# Designing an antibody Fv against a Lactobacillaceae acetyltransferase

The target is an acetyltransferase from Lactobacillaceae, or possibly one domain of it. The site centers on a helix running through Glu56, Leu60, Glu63 and Ala64, with Asp65 just beyond it and the strand residues Tyr5 and Trp33 alongside.

Target sequence: MTFTYEPGLITYVIDGEVMAKIVFPANEDGTVWDITHTVVHSSLRGQGIANALLEEVVQLAIEADVKLKPTCVFAEKIFARTPAYQALQVTE

Starting Fv: VH: QVQLQESGPGLVKPSETLSLTCAVSGYSISGKRLWGWIRQPPGKGLEWIGSILPGVFTNYNPSLKSRVTISVDTSKNQFSLKLSSVTAADTAVYYCAGWNRRLKQFDNWGQGTLVTVSS VL: QSVLTQPPSVSAAPGQKVTISCSGSSSNIGKRGVSWYQQLPGTAPKLLIYDNSKRPSGIPDRFSGSKSGTSATLGITGLQTGDEADYYCGTRQPGIRWVFGGGTKLEIK

Computed backbone of the complex, before any changes:
Amino acid sequence: MTFTYEPGLITYVIDGEVMAKIVFPANEDGTVWDITHTVVHSSLRGQGIANALLEEVVQLAIEADVKLKPTCVFAEKIFARTPAYQALQVTE
Amino acid sequence: QVQLQESGPGLVKPSETLSLTCAVSGYSISGKRLWGWIRQPPGKGLEWIGSILPGVFTNYNPSLKSRVTISVDTSKNQFSLKLSSVTAADTAVYYCAGWNRRLKQFDNWGQGTLVTVSS
Amino acid sequence: QSVLTQPPSVSAAPGQKVTISCSGSSSNIGKRGVSWYQQLPGTAPKLLIYDNSKRPSGIPDRFSGSKSGTSATLGITGLQTGDEADYYCGTRQPGIRWVFGGGTKLEIK
Repeated sequence: MTFTYEPGLITYVIDGEVMAKIVFPANEDGTVWDITHTVVHSSLRGQGIANALLEEVVQLAIEADVKLKPTCVFAEKIFARTPAYQALQVTE
Repeated sequence: QVQLQESGPGLVKPSETLSLTCAVSGYSISGKRLWGWIRQPPGKGLEWIGSILPGVFTNYNPSLKSRVTISVDTSKNQFSLKLSSVTAADTAVYYCAGWNRRLKQFDNWGQGTLVTVSS
Repeated sequence: QSVLTQPPSVSAAPGQKVTISCSGSSSNIGKRGVSWYQQLPGTAPKLLIYDNSKRPSGIPDRFSGSKSGTSATLGITGLQTGDEADYYCGTRQPGIRWVFGGGTKLEIK
């Protein structure tokens, strides 16, 4: 899959149309990324796009040495069953 | 195979800006891979300067943050280091390096280039 | 001073074993994976060990790593004259990101 990247945002674009996105704004000092939205176009449901977006955020967080807050419902569910992701979860 | 090569002036005067470029071959830097700069003063240990994931984030060593800029030129497949207001303490061998996601570590290093800060 | 503390030097004879220590803190080695690098004279550092004890492809198993608490250890067995080099530990440190030890010079008698 080919993703487009901006600070706090990854999009999946097909033929110039945004078909999925994951939003993860940083806190004030840049130590925590808050995963607030995971959105997939209905035509792409069931193809693992949301999981691929989340995995990429996890890899970026490792590279940036930041913690993650799984605020959106999708991210919360996946973190709850994924020990490797929980290692990056902010404790509070 | 990914290869990295540092280039730039080997001599910089005090108070000026040190400027280095890392040429990357065998991999497009527009691909999402973390790139870093590390330096080593003569006879001393390694010091991480900073890292960049093009278009996503840049992190700097806090001790250098006020003087350092790392940037990317995708048209030349290069990334660069600028360190302003140098002193003799900035004399070092400067390495560029690439991150390996599987190893979660910098595993691909350039050969290094010595930069001497002297009048 | 380095955030990670290593002995300045160690020495041993060919064929022997040596260990090199790396002391850190609960915020770095205590929570993060440790890497080790070999730097032969006049060359760039080469990754020997990552994630405490794992070897990249091409690194012989006579190089080993371990971690206990806030300390890490590089072990080298069957020492060869070509092992004479500087060895650095590295890890992550909150706020600083990437930190390296001060290095240990291995001398082969």

The structures here are models, so every effect on binding is a prediction and none is a measurement. Binder residues carry VH or VL, and unlabelled residues belong to the target. Numbering is sequential along each chain. Each design is built on, and compared with, the best so far, called the incumbent.

## CDR-H2 and CDR-H1

What happens when VH F57A and N59S shrink two CDR-H2 side chains?

Result: Predicted binding is about the same, and the starting design stays. VH Phe57 loses its packing on Trp33, Glu63 and Ala64, and VH Asn59 its hydrogen bond to the Ala64 backbone. The pose shifts and VH Val56 reaches Trp33, which may compensate.

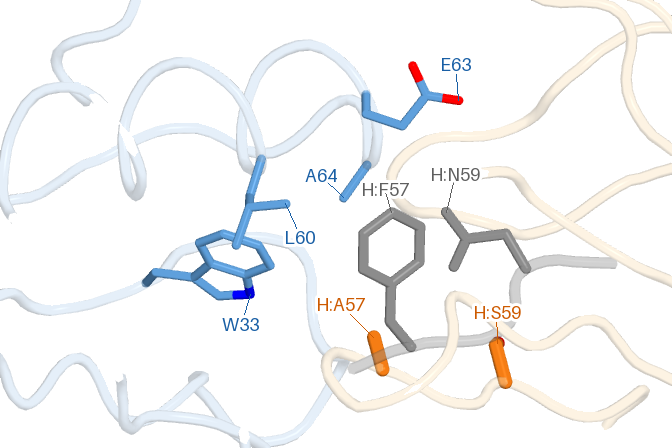
VH F57A and N59S near Trp33, Glu63 and Ala64, with old side chains gray, new ones orange and target residues blue. Only one of the repeated predictions is pictured each time, with dashes for its possible hydrogen bonds; the discussion ignores those that don't recur across predictions.

How do VH G31P and K32R fare in CDR-H1?

Result: The design outperforms the start in silico and becomes the incumbent. VH Pro31 packs on Tyr5, where glycine had no steady contact. Position 32 leaves Tyr5, and its arginine forms a salt bridge with Glu56 and packs on Gln59. The pose also shifts, letting VH Gly55 bond to the Glu6 backbone. Ring packing and charge pairing both plausibly help.

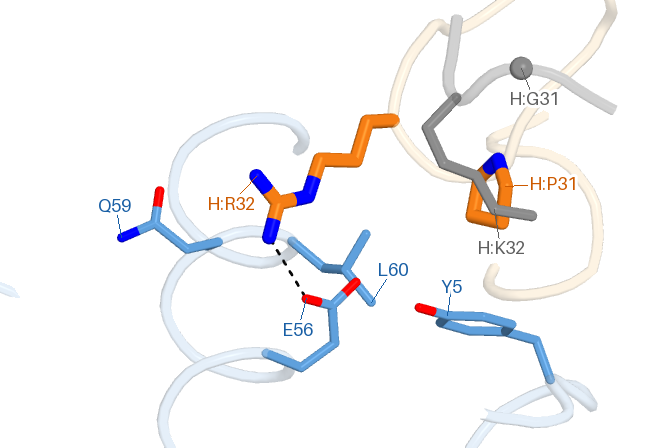
VH G31P and K32R near Tyr5, Glu56 and Gln59, with the old binder laid onto the new pose.

## CDR-L3 and CDR-H3

What does VL W98A do to CDR-L3?

Result: It makes a better predicted binder and is kept. Neither residue touches the target steadily, but VL Arg92 trades a bond to the Glu63 backbone for a salt bridge with Asp65. Removing the bulky ring may let the loop settle differently.

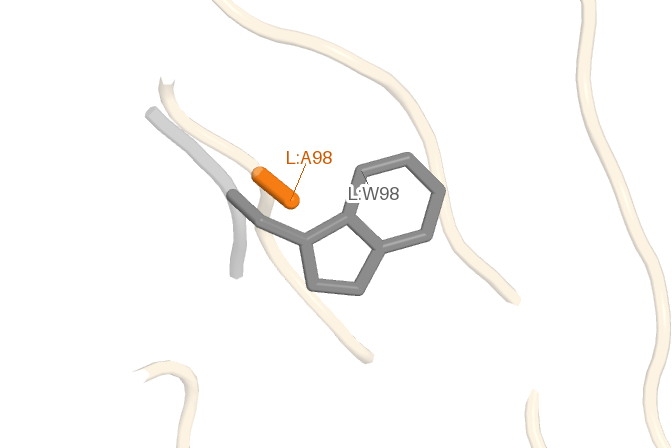
VL W98A, with no target residue close enough to draw.

What about VL G95I and I96D, in the same loop?

Result: The design underperforms badly in silico and is dropped. No reliable pose emerges. In the incumbent, VL Gly95 bonds backbone to backbone with Ala64 and Asp65, while VL Ile96 bonds to and packs on Ala64. A branched side chain may distort this fit, or aspartate may be unwelcome beside an acidic target surface.

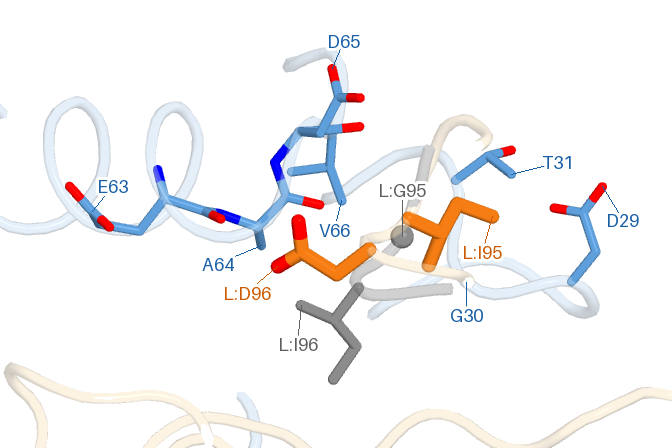
VL G95I and I96D laid onto the earlier pose, near Ala64, Asp65 and Val66.

How does VL I96M compare?

Result: A better predicted binder emerges and takes over. Methionine keeps the backbone bond and packing with Ala64, while VH Phe57 regains Ala64 and VL Arg92 the Glu63 backbone. A flexible, unbranched hydrophobic chain may fit here more easily.

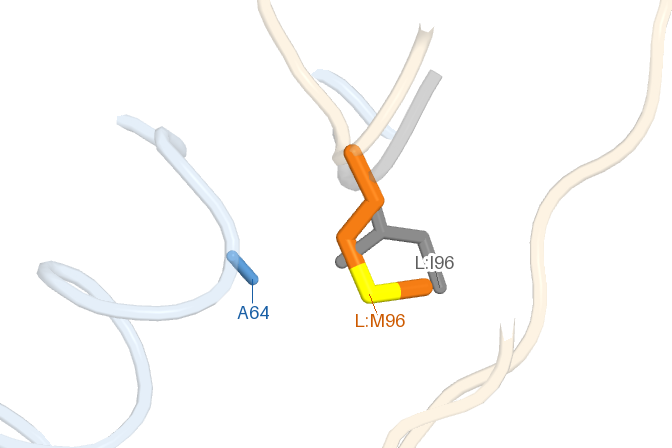
VL I96M beside Ala64.

What follows from VH S30N in CDR-H1 with K104R in CDR-H3?

Result: The design is level in silico, so the incumbent stands. Neither position has a steady contact before or after, and losing the VL Arg92 bond to Glu63 carries no evident cost.

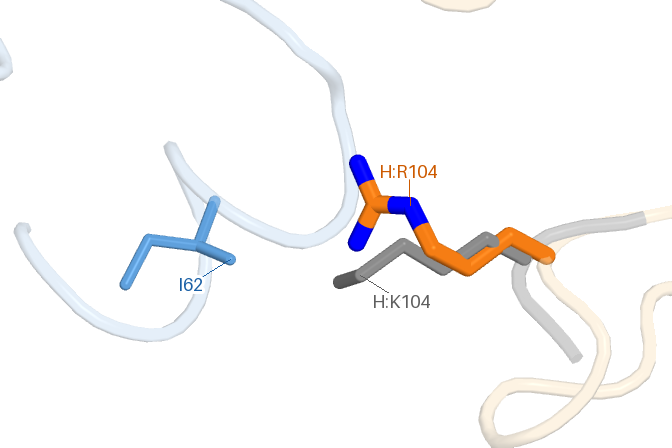
VH K104R near Ile62.

And if VH K104R is paired with R102E?

Result: Predicted binding again hardly moves, and neither swap is kept. Both positions stay clear of the target, which probably explains why even a charge reversal is tolerated.

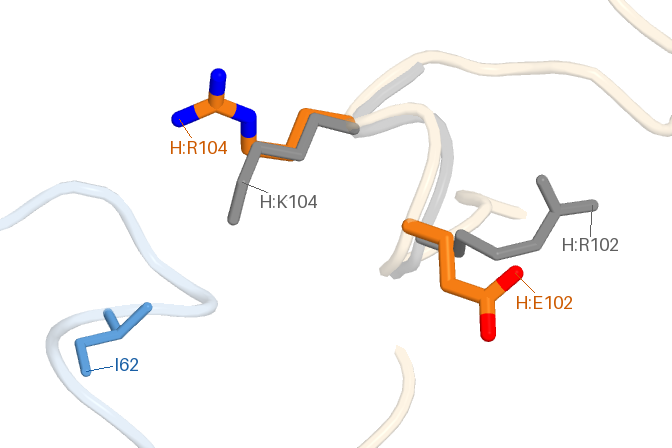
VH R102E and K104R near Ile62.

What comes of replacing two CDR-L3 arginines through VL R92D and R97N?

Result: This is a far poorer predicted binder and is discarded. VL Arg92 packed on Asp65 and bonded to the Glu63 backbone, whereas aspartate puts a like charge near Asp65. Position 97 moves its hydrogen bond from the Asp29 backbone to that of Ala64, and CDR-H2 loses backbone bonds to Glu6 and Gly8. Repulsion is a likely contributor, though the swaps are not separated.

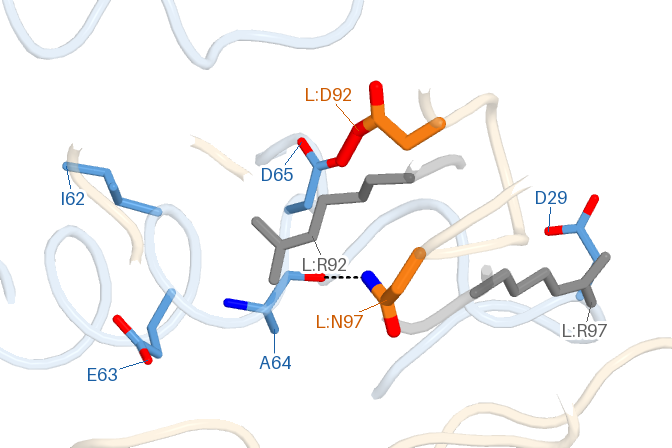
VL R92D and R97N near Asp29, Glu63, Ala64 and Asp65.

## The VH loops along the strands and helix

Where do VH P31K and F57Y lead?

Result: In silico, the design falls far below the incumbent, which stays. VH Lys31 loses proline's packing on Tyr5. VH Tyr57 leaves Gly30 and Ala64, packs on Pro7, Gly8 and Phe24, and bonds to the Phe24 and Ala26 backbones. These additions may not offset losing Tyr5 and the bond from VH Val56 to Gly8.

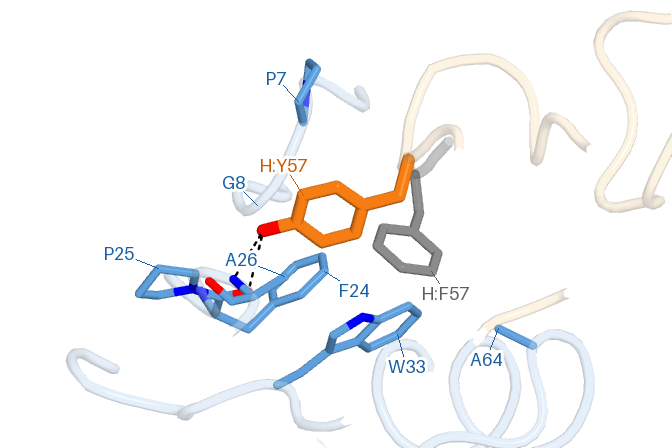
VH F57Y among Pro7, Phe24, Ala26 and Trp33.

What is the effect of VH N59L in CDR-H2 with R101K in CDR-H3?

Result: The pair yields a much poorer predicted binder and is set aside. Leucine cannot make asparagine's side-chain bond to the Asp29 backbone. VH Lys101 packs on Ile62 and Glu63 but lacks arginine's salt bridge to Glu63. CDR-H2 also loses its bonds to Glu6 and Gly8, so the damage may be spread out.

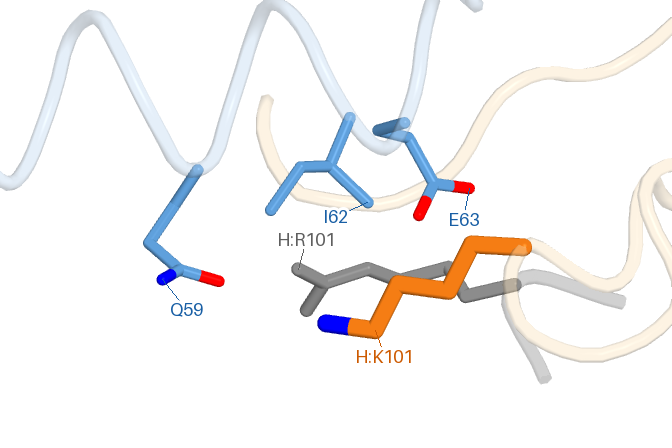
VH R101K near Gln59, Ile62 and Glu63, with the old binder laid onto the new pose.

How does CDR-H2 respond to VH G55D and V56G?

Result: It is a large step down in silico, and the incumbent holds. VH Asp55 packs on Tyr5 but gives up glycine's backbone bond with Glu6. VH Val56 lay against Tyr5, Phe24, Trp33 and Leu60 and bonded to Gly8, while glycine only grazes Pro7. Vacating that hydrophobic patch is probably costly.

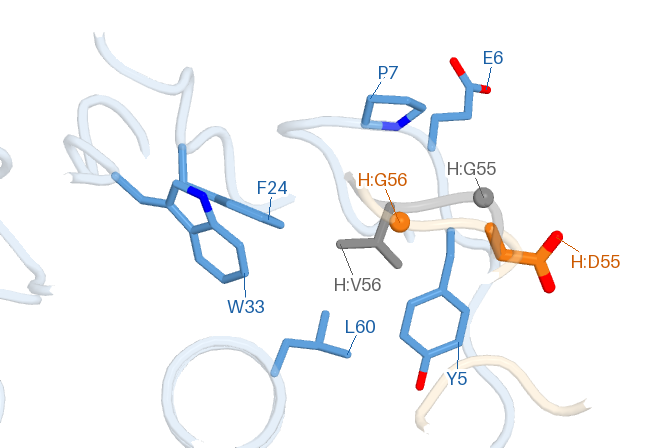
VH G55D and V56G near Tyr5, Glu6, Phe24, Trp33 and Leu60.

## Around Thr31 and Asp65

What happens when VH F57A returns alongside VL G95N?

Result: The combination outperforms the incumbent in silico and replaces it. VH Ala57 gives up packing on Ala26, Gly30, Trp33 and Ala64. VL Asn95 retains the backbone bonds to Ala64 and Asp65, adds a hydrogen bond to the Asp29 backbone, and packs on Gly30 and Thr31. Asparagine can adopt glycine-like backbone angles, which may suit this spot, but neither swap is tested alone.

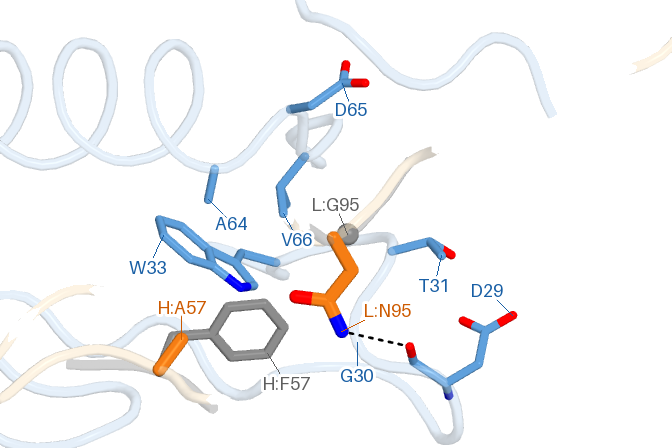
VL G95N and VH F57A near Asp29, Gly30, Thr31, Trp33 and Asp65.

What does the neighboring swap VL P94T bring?

Result: It gives a poorer predicted binder and is not kept. Threonine still packs on Thr31 and adds Asp65, but VL Asn95 loses Thr31. Proline's rigidity may hold the loop in shape.

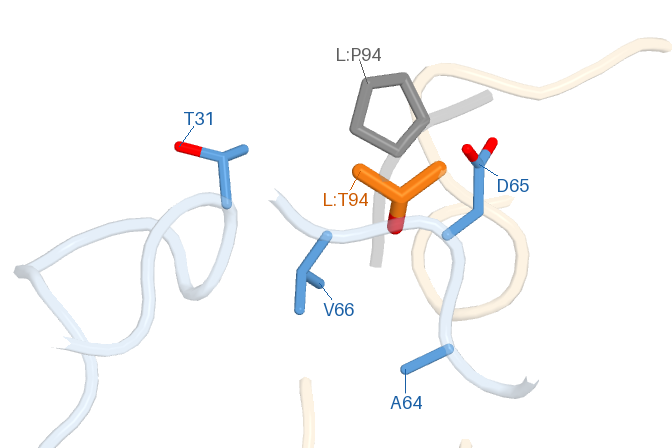
VL P94T near Thr31 and Asp65.

How do VH W99R in CDR-H3 and VL R92V play out?

Result: The design ties in silico, leaving the incumbent in place. VL Val92 still packs on Asp65 but loses the salt bridge and a bond to the Ile62 backbone. VH Arg99, replacing a tryptophan that merely brushed Glu63, bonds to that residue's backbone and pairs with Asp65. VH Lys104 also pairs with Asp65 as VL Arg32 lets go, suggesting that either chain can supply the charge.

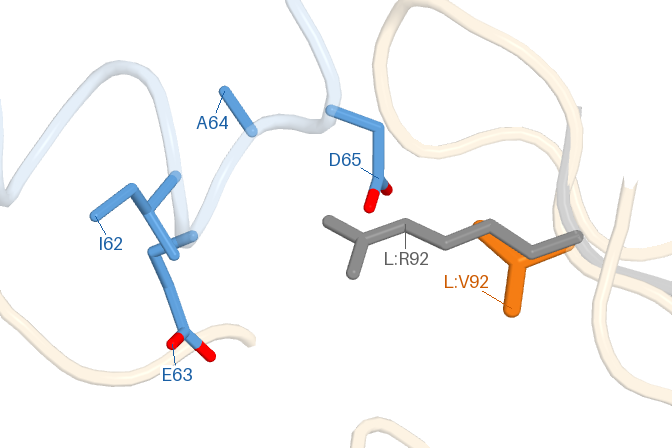
VL R92V near Ile62, Glu63 and Asp65.

## Both flanks of the helix

What do VH L53F and G55V do in CDR-H2?

Result: The design underperforms by a wide margin in silico and is abandoned. Its pose is too uncertain to read. VH Leu53 had packed on Leu60 and Glu63, and VH Gly55 lay lightly against Tyr5, Glu6 and Pro7, so added bulk may crowd either spot.

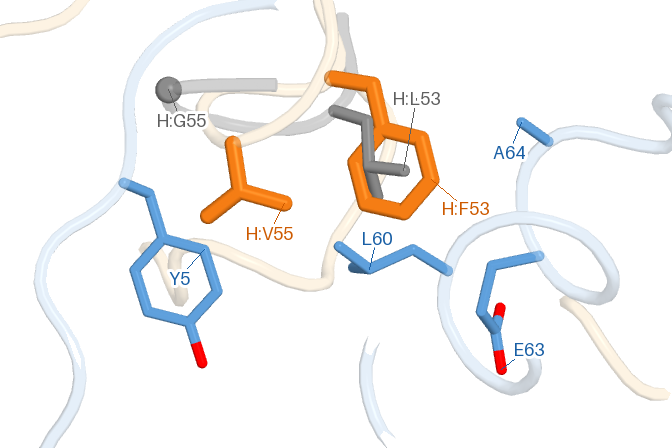
VH L53F and G55V near Tyr5, Leu60 and Glu63.

What about VH R32T together with VL M96F?

Result: A far poorer predicted binder results, and the incumbent remains. No dependable pose is found. Threonine cannot reproduce the VH Arg32 salt bridge to Glu56, and a rigid ring may fit Ala64 less well than VL Met96. Either could be responsible.

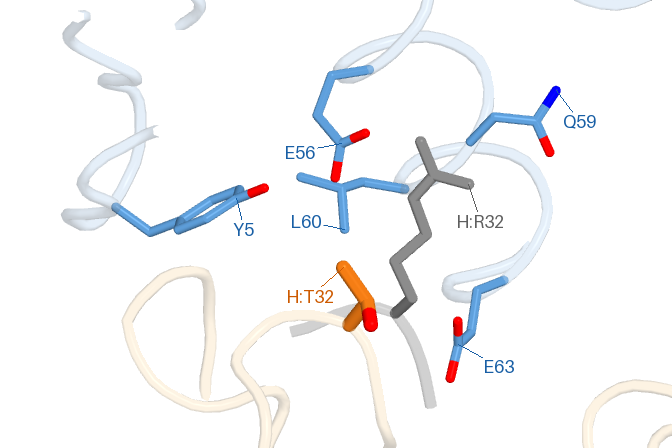
VH R32T near Glu56 and Gln59.

How do VH W99V and VL R92K compare with the incumbent?

Result: Predicted binding is essentially unchanged, and the swaps are not adopted. Neither new residue contacts the target steadily, so position 92 loses Ile62 and Asp65. VH Arg101 gains a salt bridge with Glu63, which may balance the loss.

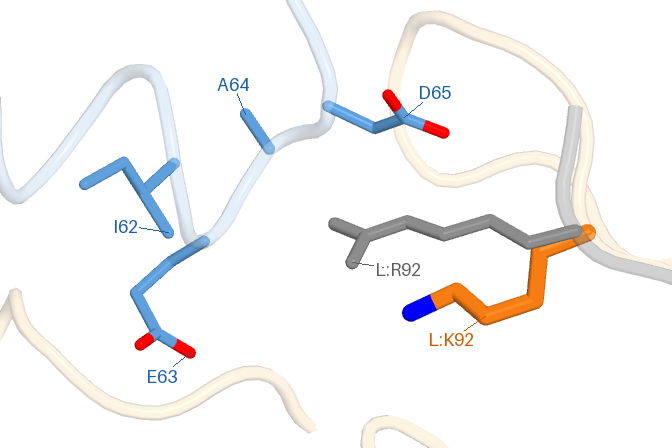
VL R92K near Ile62, Glu63 and Asp65.

## The whole interface

The best design carries VH G31P, K32R and F57A with VL G95N, I96M and W98A. It is a far better predicted binder than the start, with a confidently modeled interface.

Final Fv: VH: QVQLQESGPGLVKPSETLSLTCAVSGYSISPRRLWGWIRQPPGKGLEWIGSILPGVATNYNPSLKSRVTISVDTSKNQFSLKLSSVTAADTAVYYCAGWNRRLKQFDNWGQGTLVTVSS VL: QSVLTQPPSVSAAPGQKVTISCSGSSSNIGKRGVSWYQQLPGTAPKLLIYDNSKRPSGIPDRFSGSKSGTSATLGITGLQTGDEADYYCGTRQPNMRAVFGGGTKLEIK

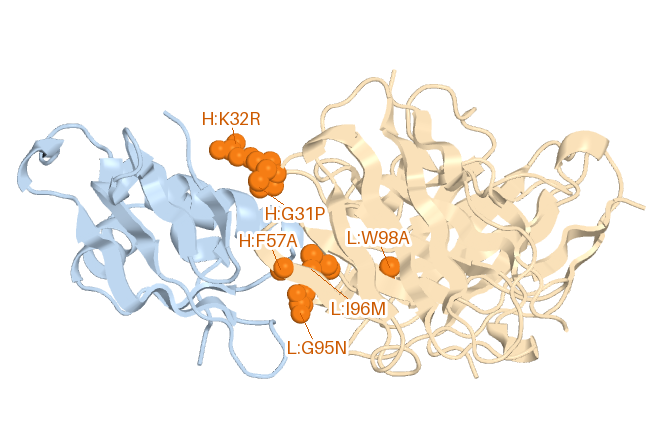
The final complex, with the target pale blue, the binder pale orange and side chains that differ from the start as orange spheres.

The predictions favor positive charge along the acidic helix: VH Arg32 at Glu56, VH Arg101 by Gln59 and Glu63, and a basic partner for Asp65, supplied here by VL Arg32 and the more replaceable VL Arg92. They favor compact hydrophobic side chains at VH Pro31, Leu53 and Val56, covering Tyr5, Trp33 and Leu60. In CDR-L3 they favor rigid VL Pro94 on Thr31, VL Asn95 reaching Asp29 and flexible VL Met96 on Ala64, with backbone bonds to Ala64 and Asp65 intact and a small residue at VL 98.

The patterns to avoid come mostly from paired swaps and are therefore tentative: acidic residues near Asp65, anything larger than glycine at VH 55, a stripped side chain at VH 56, a branched one at VL 95, and aromatic rings at VH 53 or VL 96.